# Side-chain swaps in an antibody Fv against a DUF1971 domain-containing protein

The target is a DUF1971 domain-containing protein from Pseudovibrio japonicus.

Target sequence: MPLLDLKLPDGVVKYSTTKEFSEGSFPKALERDHSTKPGVWGVLCVTSGSVVFHDVKLNETREIQTGEKQVILPETLHSARASKDARFFVEFYSANQEQPKGAAEEGA

Starting Fv, with heavy (HC) and light (LC) chains each numbered sequentially: VH: EVQLVESGGGLVKPGGSLKLSCAASGFIYDSDPMSWVRQTPEKRLEWVAMIIEAFFLEYYPDSVKGRFTISRDNAKNTLYLQMSSLRSEDTAMYYCAREVNAEDKVYWGQGTLVTVSS VL: DIQMTQSPASQSASLGESVTITCLASQTINDDLAWYQQKPGKSPQLLIYAADNLQDGVPSRFSGSGSGTKFSFKISSLQAEDFVSYYCQQYYSTVYTFGGGTKLEIK

Backbone model:
């Protein structure tokens, strides 16, 4: 299944957006294969340069260009490497109800 | 300049629980990986938890998975490690660490001692 | 988890000598390897990242090399302050692991 064909399912809503990253500010741990939480979709949004995205389960790679977006499936191993001039951010979506913005750790 | 100060270490019996804190002085991006690293009496270093808050991601080695939970309170600028079902092999100096990719640096606290014994 | 096998566990040497420490990874880690120095009673300090890049302020007598599964760390012209402990660490996976460490002792 091509990465271009991935879509957000009906009924998910955006609950968080990261700051804009550059190649230098993106966590190196996430440039390698890693997975996301159950029930959480991502959308990688490239605003400058490009990002090479790889999904391990699909065994698919896509270079996401300026102005393009990539859906990230929950629970899949994936990785991303940005070009030196890249600017990008990630939106997070979940199904339904309460907005689960790190609420698990209320602290104190 | 960010300083990290751990606290909450002490003596605890096997099977017990303990919550460590790491207070940060200064700004920490929620995209900076933050971690707990322990050093055993035998001087082995073990990375035992990492959180990347901006991505809602937590990682643990098999040795502590299910027993340890890393969390962060941005309002208090504090990282936590909740430890449960403690064992004697969890005895160690526990350090808080912050990775700053833009600087190719890792910042460490001074450590807090956890002793799990009798 | 990726195992890091560090050798030797200890090494004696004299001032002005050179030493080499080796780390072997249980799988390829590309160049995602760091070298740390730890002085007694202190937290670890990063010396080298990406296998061969010296951290700012680290003396040029320290060097690293290697890629894939085999890595080397070398100290040329040993100074008195260098007789402490050293660790390799991989950060290729999201579960970081350390080598067992090398204690460097003065003869």
């Amino acid at each position: 299944m091509p990465l271009l064909d991935l879509k957000l399912p009906d009924g998910v809503v955006k609950y968080s957006t990261t700051k804009e990253f550059s190649e230098g500010s993106f966590p190196k741990a996430l440039e390698r294969d890693h997975s996301t939480k159950p029930g959480v979709w991502g959308v990688l949004c490239v605003t400058s340069g490009s990002v090479v995205f790889h999904d391990v389960k699909l065994n698919e790679t896509r270079e996401i260009q300026t102005g393009e977006k990539q859906v990230i499936l929950p629970e899949t191993l994936h990785s991303a490497r940005a070009s030196k001039d890249a600017r990008f951010f990630v939106e997070f979506y979940s199904a339904n109800q309460e907005q689960p913005k790190g609420a698990a750790e209320e602290g104190a | 300049e960010v300083q990290l100060v751990e606290s909450g270490g002490g003596l605890v019996k096997p099977g017990g629980s303990l919550k460590l804190s790491c207070a940060a002085s200064g700004f920490i991006y929620d995209s900076d990986p933050m971690s707990w690293v322990r050093q055993t009496p035998e001087k082995r270093l073990e990375w035992v938890a990492m959180i990347i808050e901006a991505f809602f991601l937590e990682y643990y080695p098999d040795s502590v998975k299910g027993r340890f939970t890393i969390s962060r309170d941005n309002a208090k600028n504090t990282l936590y490690l909740q430890m449960s079902s403690l064992r004697s092999e969890d005895t160690a100096m526990y350090y808080c660490a912050r990775e700053v990719n833009a600087e190719d640096k890792v910042y460490w606290g001074q450590g807090t001692l956890v002793t799990v014994s009798s | 988890d990726i195992q890091m096998t560090q050798s030797p566990a200890s090494q004696s040497a004299s001032l002005g000598e050179s030493v080499t420490i080796t780390c072997l990874a249980s799988q390829t880690i590309n160049d995602d390897l760091a070298w740390y120095q730890q002085k007694p009673g202190k937290s670890p300090q990063l010396l080298i990242y990406a296998a061969d890049n010296l951290q700012d302020g680290v003396p040029s007598r320290f060097s690293g090399s290697g890629s894939g599964t085999k890595f080397s760390f070398k100290i040329s012209s040993l100074q008195a302050e260098d007789f402490v402990s050293y660790y390799c660490q991989q950060y290729y996976s999201t579960v970081y692991t350390f080598g067992g460490g090398t204690k460097l002792e003065i003869k």

All structures and binding outcomes here are computed predictions, not measurements.

## 1. HC Phe55 to Trp, HC Leu57 to Ser

In CDR-H2, HC Phe55 sits among target Phe21, Phe26, Pro27, Leu30, Val90 and Phe92, while HC Leu57 rests against target Leu30. With both swapped, predicted affinity decreases sharply, and the starting design remains the parent.

No reliable pose emerges. Tryptophan may be too bulky for this hydrophobic pocket, and serine offers little nonpolar surface.

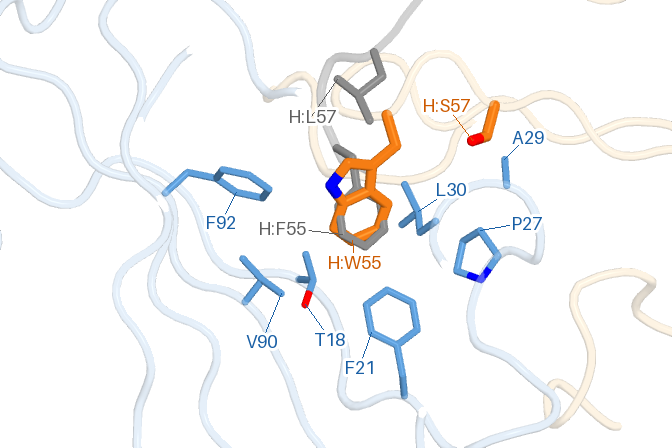
HC Phe55 to Trp and Leu57 to Ser near target Phe21, Pro27, Leu30 and Phe92, with old side chains gray, new ones orange and target residues blue. These views use one predicted model apiece and draw its polar contacts as dashes; the text counts only contacts that most of the models share.

## 2. HC Phe55 to Asp, HC Asp104 to Thr

HC Phe55 fills the pocket, and HC Asp104 in CDR-H3 forms a salt bridge with target Lys28. The variant scores far below the parent.

Its placement is uncertain. Burying a carboxylate among hydrophobic residues is probably costly, and threonine cannot keep the salt bridge.

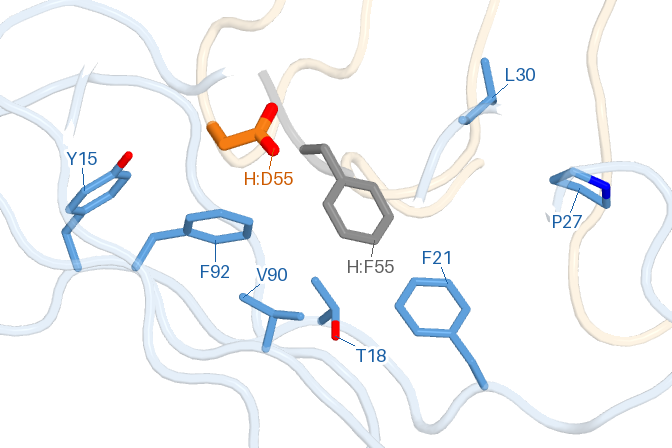
HC Phe55 to Asp among target Phe21, Pro27, Leu30, Val90 and Phe92.

## 3. HC Ala54 to Pro, LC Tyr92 to Ser

HC Ala54 grazes target Thr18 and Phe92, and LC Tyr92 in CDR-L3 lies against target Arg32. This design ranks lower.

Without a dependable pose, the cause is unclear. Proline restricts the backbone and might distort the loop carrying HC Phe55.

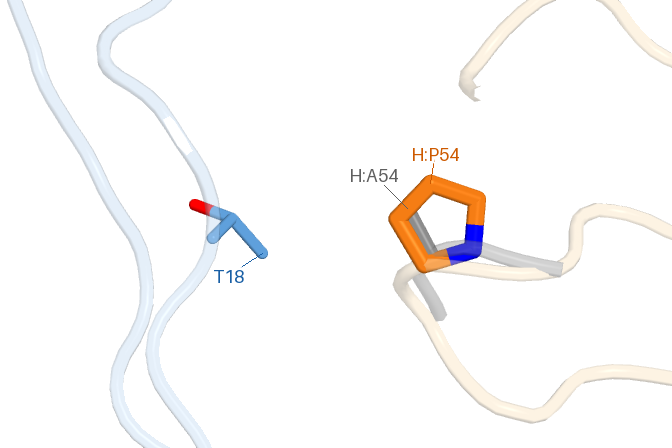
HC Ala54 to Pro beside target Thr18.

## 4. HC Leu57 to Val, HC Tyr59 to Gln

HC Leu57 contacts target Leu30, and HC Tyr59 brushes target Leu30, His34 and Ser35. The modelled interface improves, so the variant becomes the parent.

The pose shifts. HC Val57 packs against target His34, and HC Gln59 lightly touches target Asp33 to Ser35. HC Phe56 gains contact with target Val40 and a backbone hydrogen bond with target Lys37, which HC Glu58 also reaches. Two contacts go: HC Ile52 with target Pro27, and the HC Ala102 backbone bond with target Gly24. The smaller side chains may let CDR-H2 settle against the target's 32–40 loop.

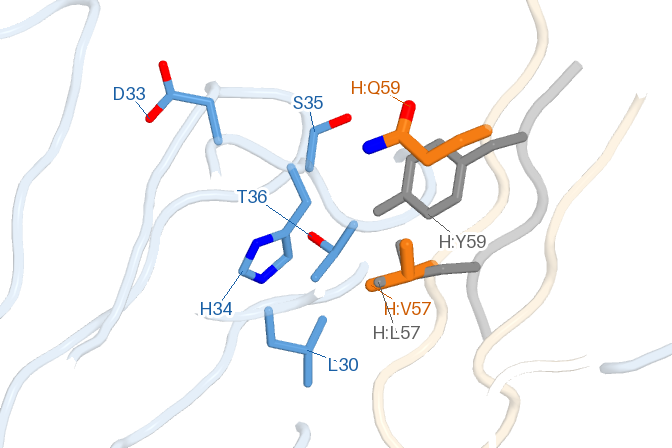
HC Leu57 to Val and Tyr59 to Gln near target Leu30, Asp33, His34 and Ser35.

## 5. HC Pro33 to Val, LC Tyr92 to Glu

HC Pro33 in CDR-H1 packs against target Pro27, while LC Tyr92 hydrogen-bonds through its backbone to target Arg32. Predicted affinity is essentially unchanged, and the parent stays.

HC Val33 only skims target Pro27 and Ala29. LC Glu92 keeps the backbone bond, which requires no particular side chain and may explain the tolerance there.

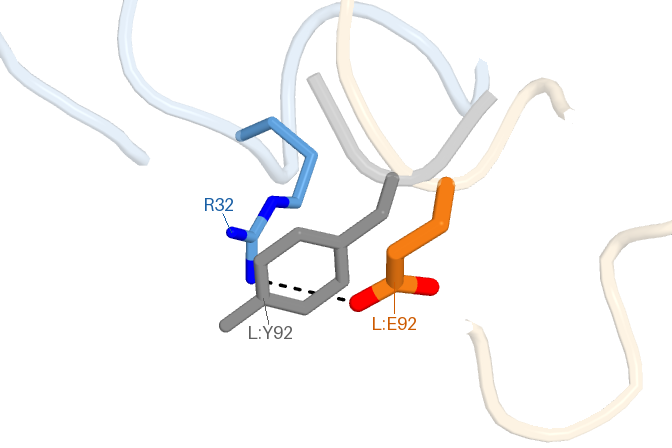
LC Tyr92 to Glu beside target Arg32.

## 6. HC Phe55 to Leu, LC Tyr92 to Phe

HC Phe55 occupies the pocket, now also touching target Thr18, and LC Tyr92 makes its backbone bond to target Arg32. By the model, the variant is much less likely to bind.

HC Leu55 retains target Phe21, Pro27, Leu30 and Phe92 but misses Thr18, Phe26 and Val90. LC Phe92 packs against target Arg32 instead of bonding to it. An underfilled pocket is the likelier cause, suggesting that hydrophobicity alone is insufficient.

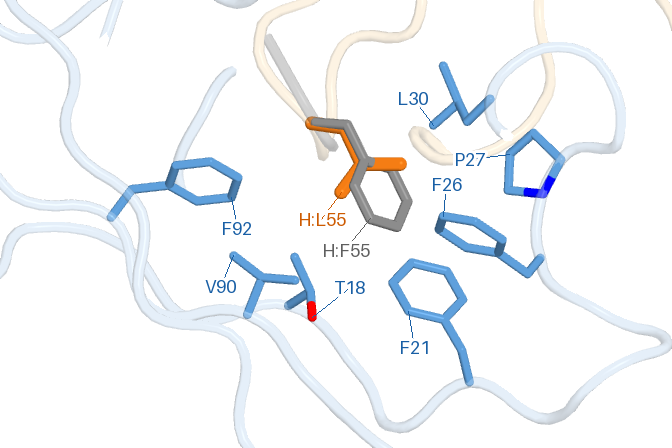
HC Phe55 to Leu among target Thr18, Phe21, Phe26, Leu30, Val90 and Phe92.

## 7. HC Asn101 to Tyr, LC Asp32 to Ser

HC Asn101 in CDR-H3 hydrogen-bonds to the backbone of target Gly24 and Lys28 and contacts target Pro27. LC Asp32 in CDR-L1 pairs with target Arg32. The modelled interface deteriorates severely.

HC Tyr101 spreads across target Gly24 to Lys28, but HC Ser31 and Pro33 lose their packing on target Phe21 and Pro27. LC Ser32 makes no lasting contact. The large ring may displace CDR-H1, and the lost salt bridge could add to the damage.

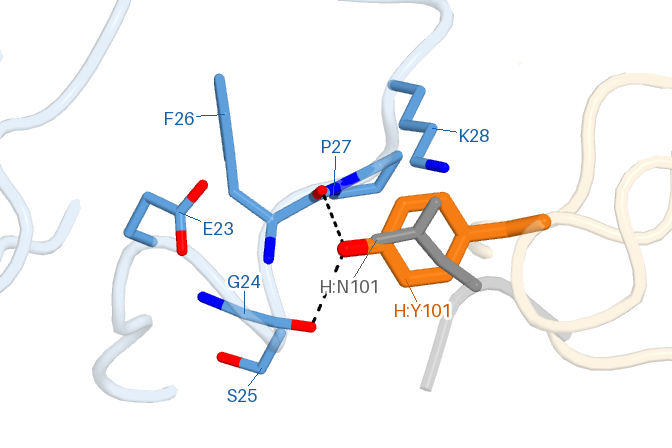
HC Asn101 to Tyr along target Gly24 to Lys28.

## 8. HC Ile52 to Thr, HC Phe55 to Leu

HC Ile52 leans on target Leu30, which also lines the pocket around HC Phe55. The pair ranks far below the parent.

The model cannot place the Fv with confidence. Both swaps remove nonpolar surface from the same patch, plausibly weakening its anchor.

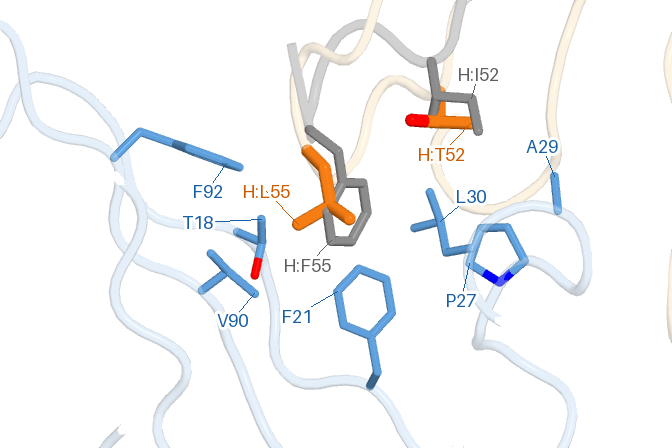
HC Ile52 to Thr and Phe55 to Leu near target Phe21, Pro27, Leu30 and Phe92.

## 9. HC Val57 to Leu, HC Asn101 to Tyr

HC Val57 contacts target His34, and HC Asn101 bonds to the backbone of target Gly24 and Lys28. A large decrease in predicted affinity follows.

No trustworthy pose is available. Tyrosine at HC 101 is shared with step 7 and is therefore suspect, though restoring leucine may also disturb the shifted fit.

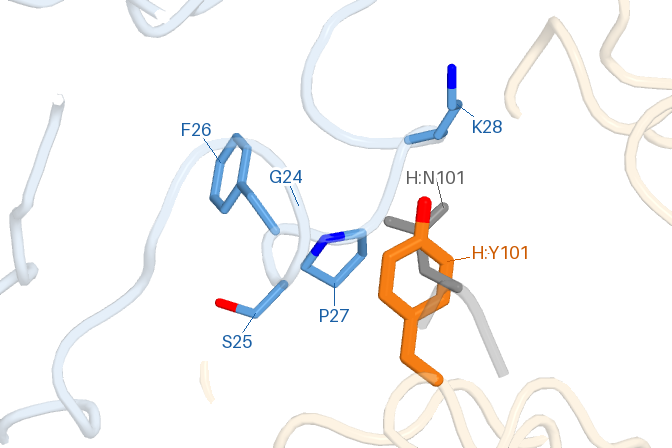
HC Asn101 to Tyr near target Gly24, Phe26, Pro27 and Lys28.

## 10. HC Phe56 to Tyr, LC Ser93 to Lys

HC Phe56 packs against target Tyr15, Ser16, Val40 and Phe92 and shares a backbone bond with target Lys37. LC Ser93 has no stable partner. The variant scores above the parent and replaces it.

HC Tyr56 keeps the backbone bond, adds a hydrogen bond to target Ser16 and extends its packing to target Lys37, Pro100 and Ala103. LC Lys93 stays unengaged, and LC Thr94 loses a bond to the backbone of target Asp33. Tyrosine plausibly suits this partly polar surface, but its contribution is not isolated.

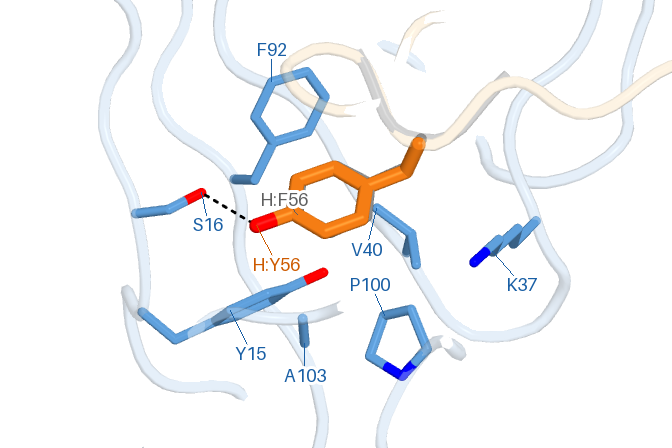
HC Phe56 to Tyr among target Tyr15, Ser16, Lys37, Val40 and Phe92.

## 11. HC Tyr29 to Asp, LC Tyr96 to Asp

Both tyrosines make only glancing contact, HC Tyr29 with target Lys19 and LC Tyr96 with target Ala29. Predicted affinity increases, and both swaps carry forward.

HC Asp29 forms a salt bridge with target Lys19, and LC Asp96 forms one with target Arg32. LC Tyr91 gains a backbone bond to that arginine as LC Tyr92 loses its packing there. Trading underused rings for complementary charges probably explains the gain.

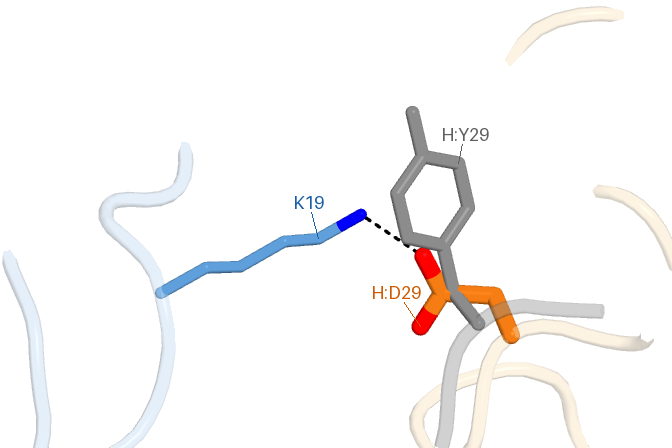
HC Tyr29 to Asp beside target Lys19.

## 12. HC Glu53 to Gln, HC Tyr56 to Phe

HC Glu53 grazes target Lys101 to Ala103, and HC Tyr56 combines ring packing with its bond to target Ser16. The variant ranks about level with the parent, which is retained.

HC Gln53 remains peripheral. HC Phe56 lacks the serine bond but keeps target Tyr15, Val40, Phe92 and the Lys37 backbone bond. The ring seems to matter more than the hydroxyl, leaving the gain in step 10 incompletely explained.

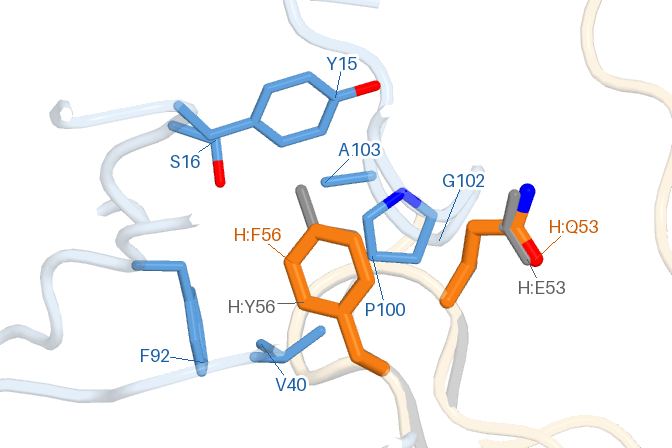
HC Tyr56 to Phe and Glu53 to Gln near target Tyr15, Ser16, Val40, Phe92 and Ala103.

## 13. HC Tyr56 to Phe, LC Tyr92 to Gly

HC Tyr56 bonds to target Ser16 and packs around target Tyr15 and Val40, whereas LC Tyr92 now scarcely meets target Arg32. The modelled interface holds steady, and neither swap is kept.

HC Phe56 again preserves most of the packing. LC Gly92 remains marginal, while LC Lys93 and Thr94 gain hydrogen bonds to target Arg32 and Asp33. The LC 92 side chain appears dispensable in this parent.

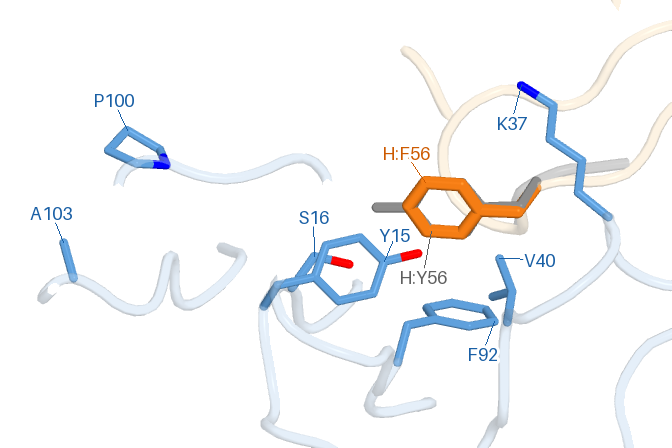
HC Tyr56 to Phe among target Tyr15, Ser16, Lys37, Val40 and Phe92.

## 14. HC Phe55 to Asn, LC Asp96 to Arg

HC Phe55 fills the hydrophobic pocket, and LC Asp96 pairs with target Arg32. The resulting design ranks far lower.

Its pose is unresolved. Either swap could be responsible: asparagine is small and polar for the pocket, and arginine would face a like charge.

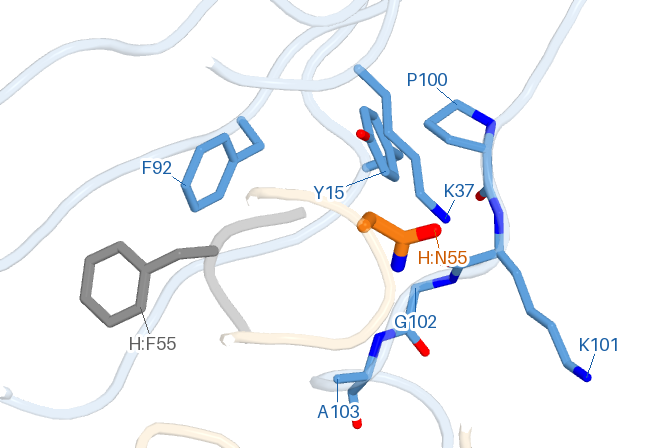
HC Phe55 to Asn, with the variant laid onto the parent's pose, near target Tyr15, Lys37, Phe92 and Pro100.

## 15. HC Tyr56 to His, HC Asn101 to Tyr

HC Tyr56 lies against target Tyr15, Lys37, Val40, Phe92 and Pro100 and bonds to target Ser16. HC Asn101 contacts target Phe26 and Pro27, bonding to the former's backbone. The model rates this variant less likely to bind.

HC His56 keeps most of the packing and bonds to target Tyr15 instead. HC Tyr101 covers target Gly24 to Lys28 without a hydrogen bond. The contacts do not clearly explain the decline, although this tyrosine again accompanies one.

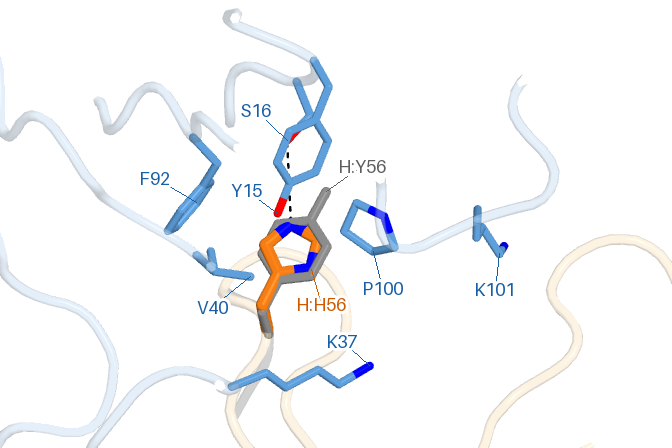
HC Tyr56 to His among target Tyr15, Ser16, Lys37, Val40 and Phe92.

## 16. HC Asn101 to Pro, LC Thr94 to Glu

HC Asn101 bonds to the backbone of target Phe26 and touches target Pro27, while LC Thr94 brushes target Arg32 and Asp33. This design ranks higher and becomes the parent.

HC Pro101 gives up the hydrogen bond and packs against target Ser25, Phe26 and Pro27. LC Glu94 only grazes target Arg32, to which HC Gln59 now hydrogen-bonds. Compact proline may stiffen CDR-H3 in a suitable shape, and glutamate may add attraction to the arginine.

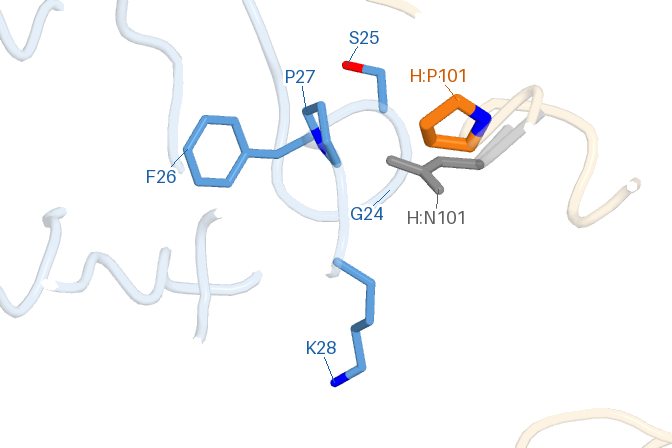
HC Asn101 to Pro along target Gly24 to Lys28.

## 17. HC Glu53 to Asp, HC Tyr56 to Leu

HC Glu53 lightly touches target Lys101. HC Tyr56 packs against target Tyr15, Lys37, Val40 and Phe92, with hydrogen bonds to Ser16 and Lys37. Predicted affinity decreases.

HC Asp53 has no steady partner. HC Leu56 reaches only target Lys37, Val40 and Ala103 and loses both bonds, while HC Glu58 no longer packs against target Lys37. Leucine probably cannot span the surface that a ring covers.

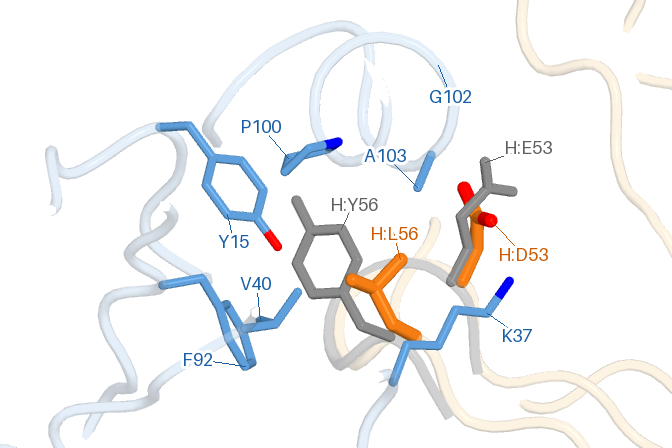
HC Tyr56 to Leu and Glu53 to Asp near target Tyr15, Lys37, Val40, Phe92 and Ala103.

## 18. HC Ala54 to Ser, LC Tyr92 to Asn

HC Ala54 skims target Thr18 and Phe92, and LC Tyr92 skims target Arg32. The variant scores about the same as the parent and is not adopted.

Both new residues keep these faint contacts, consistent with peripheral roles. This tolerance makes proline the likelier problem in step 3, although that parent differed.

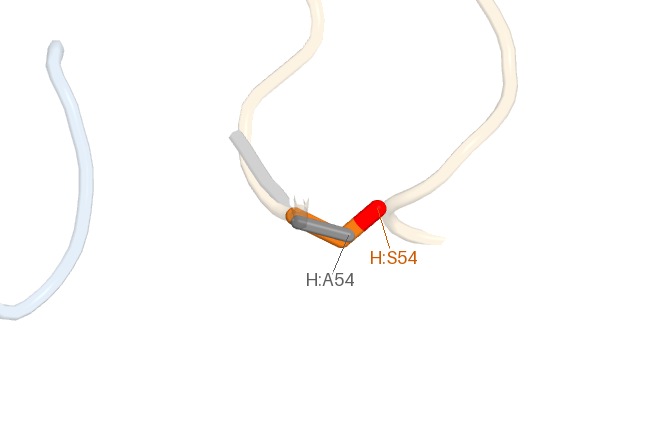
HC Ala54 to Ser, with no target residue close enough to be drawn.

## The final design

The best design comes from step 16. It ranks far above the start and has a confidently predicted interface. It carries HC Asp29, Tyr56, Val57, Gln59 and Pro101, with LC Lys93, Glu94 and Asp96.

Final sequence: VH: EVQLVESGGGLVKPGGSLKLSCAASGFIDDSDPMSWVRQTPEKRLEWVAMIIEAFYVEQYPDSVKGRFTISRDNAKNTLYLQMSSLRSEDTAMYYCAREVPAEDKVYWGQGTLVTVSS VL: DIQMTQSPASQSASLGESVTITCLASQTINDDLAWYQQKPGKSPQLLIYAADNLQDGVPSRFSGSGSGTKFSFKISSLQAEDFVSYYCQQYYKEVDTFGGGTKLEIK

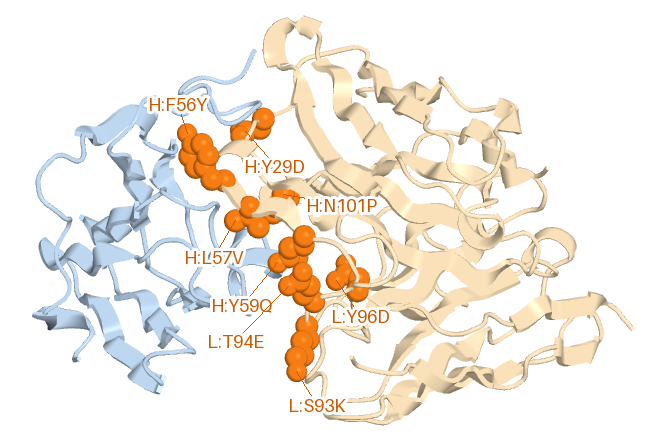
The final complex, with the target pale blue, the binder pale orange and side chains that differ from the start as orange spheres.

## What the predictions favor

Because swaps come in pairs, individual preferences are inferred. The clearest is phenylalanine at HC 55, in the pocket formed by target Thr18, Phe21, Phe26, Leu30, Val90 and Phe92, with HC Ile52 packing alongside. HC 56 favors tyrosine or phenylalanine against target Tyr15, Val40 and Phe92, with a backbone bond to target Lys37.

Compact residues suit the neighboring surfaces: valine at HC 57 against target His34, accompanied by glutamine at HC 59, and proline at HC 101 against target Ser25 to Pro27. The target's basic residues favor acidic partners. In the final model, HC Asp29 pairs with target Lys19, HC Glu58 with Lys37, LC Asp32 with Lys28 and LC Asp96 with Arg32. HC 53 and LC 92 appear more permissive.

The predictions argue against tryptophan, leucine, aspartate or asparagine at HC 55, leucine at HC 56, tyrosine at HC 101 and, less certainly, proline at HC 54. They also favor leaving the salt bridges intact and keeping positive charge at LC 96 away from target Arg32.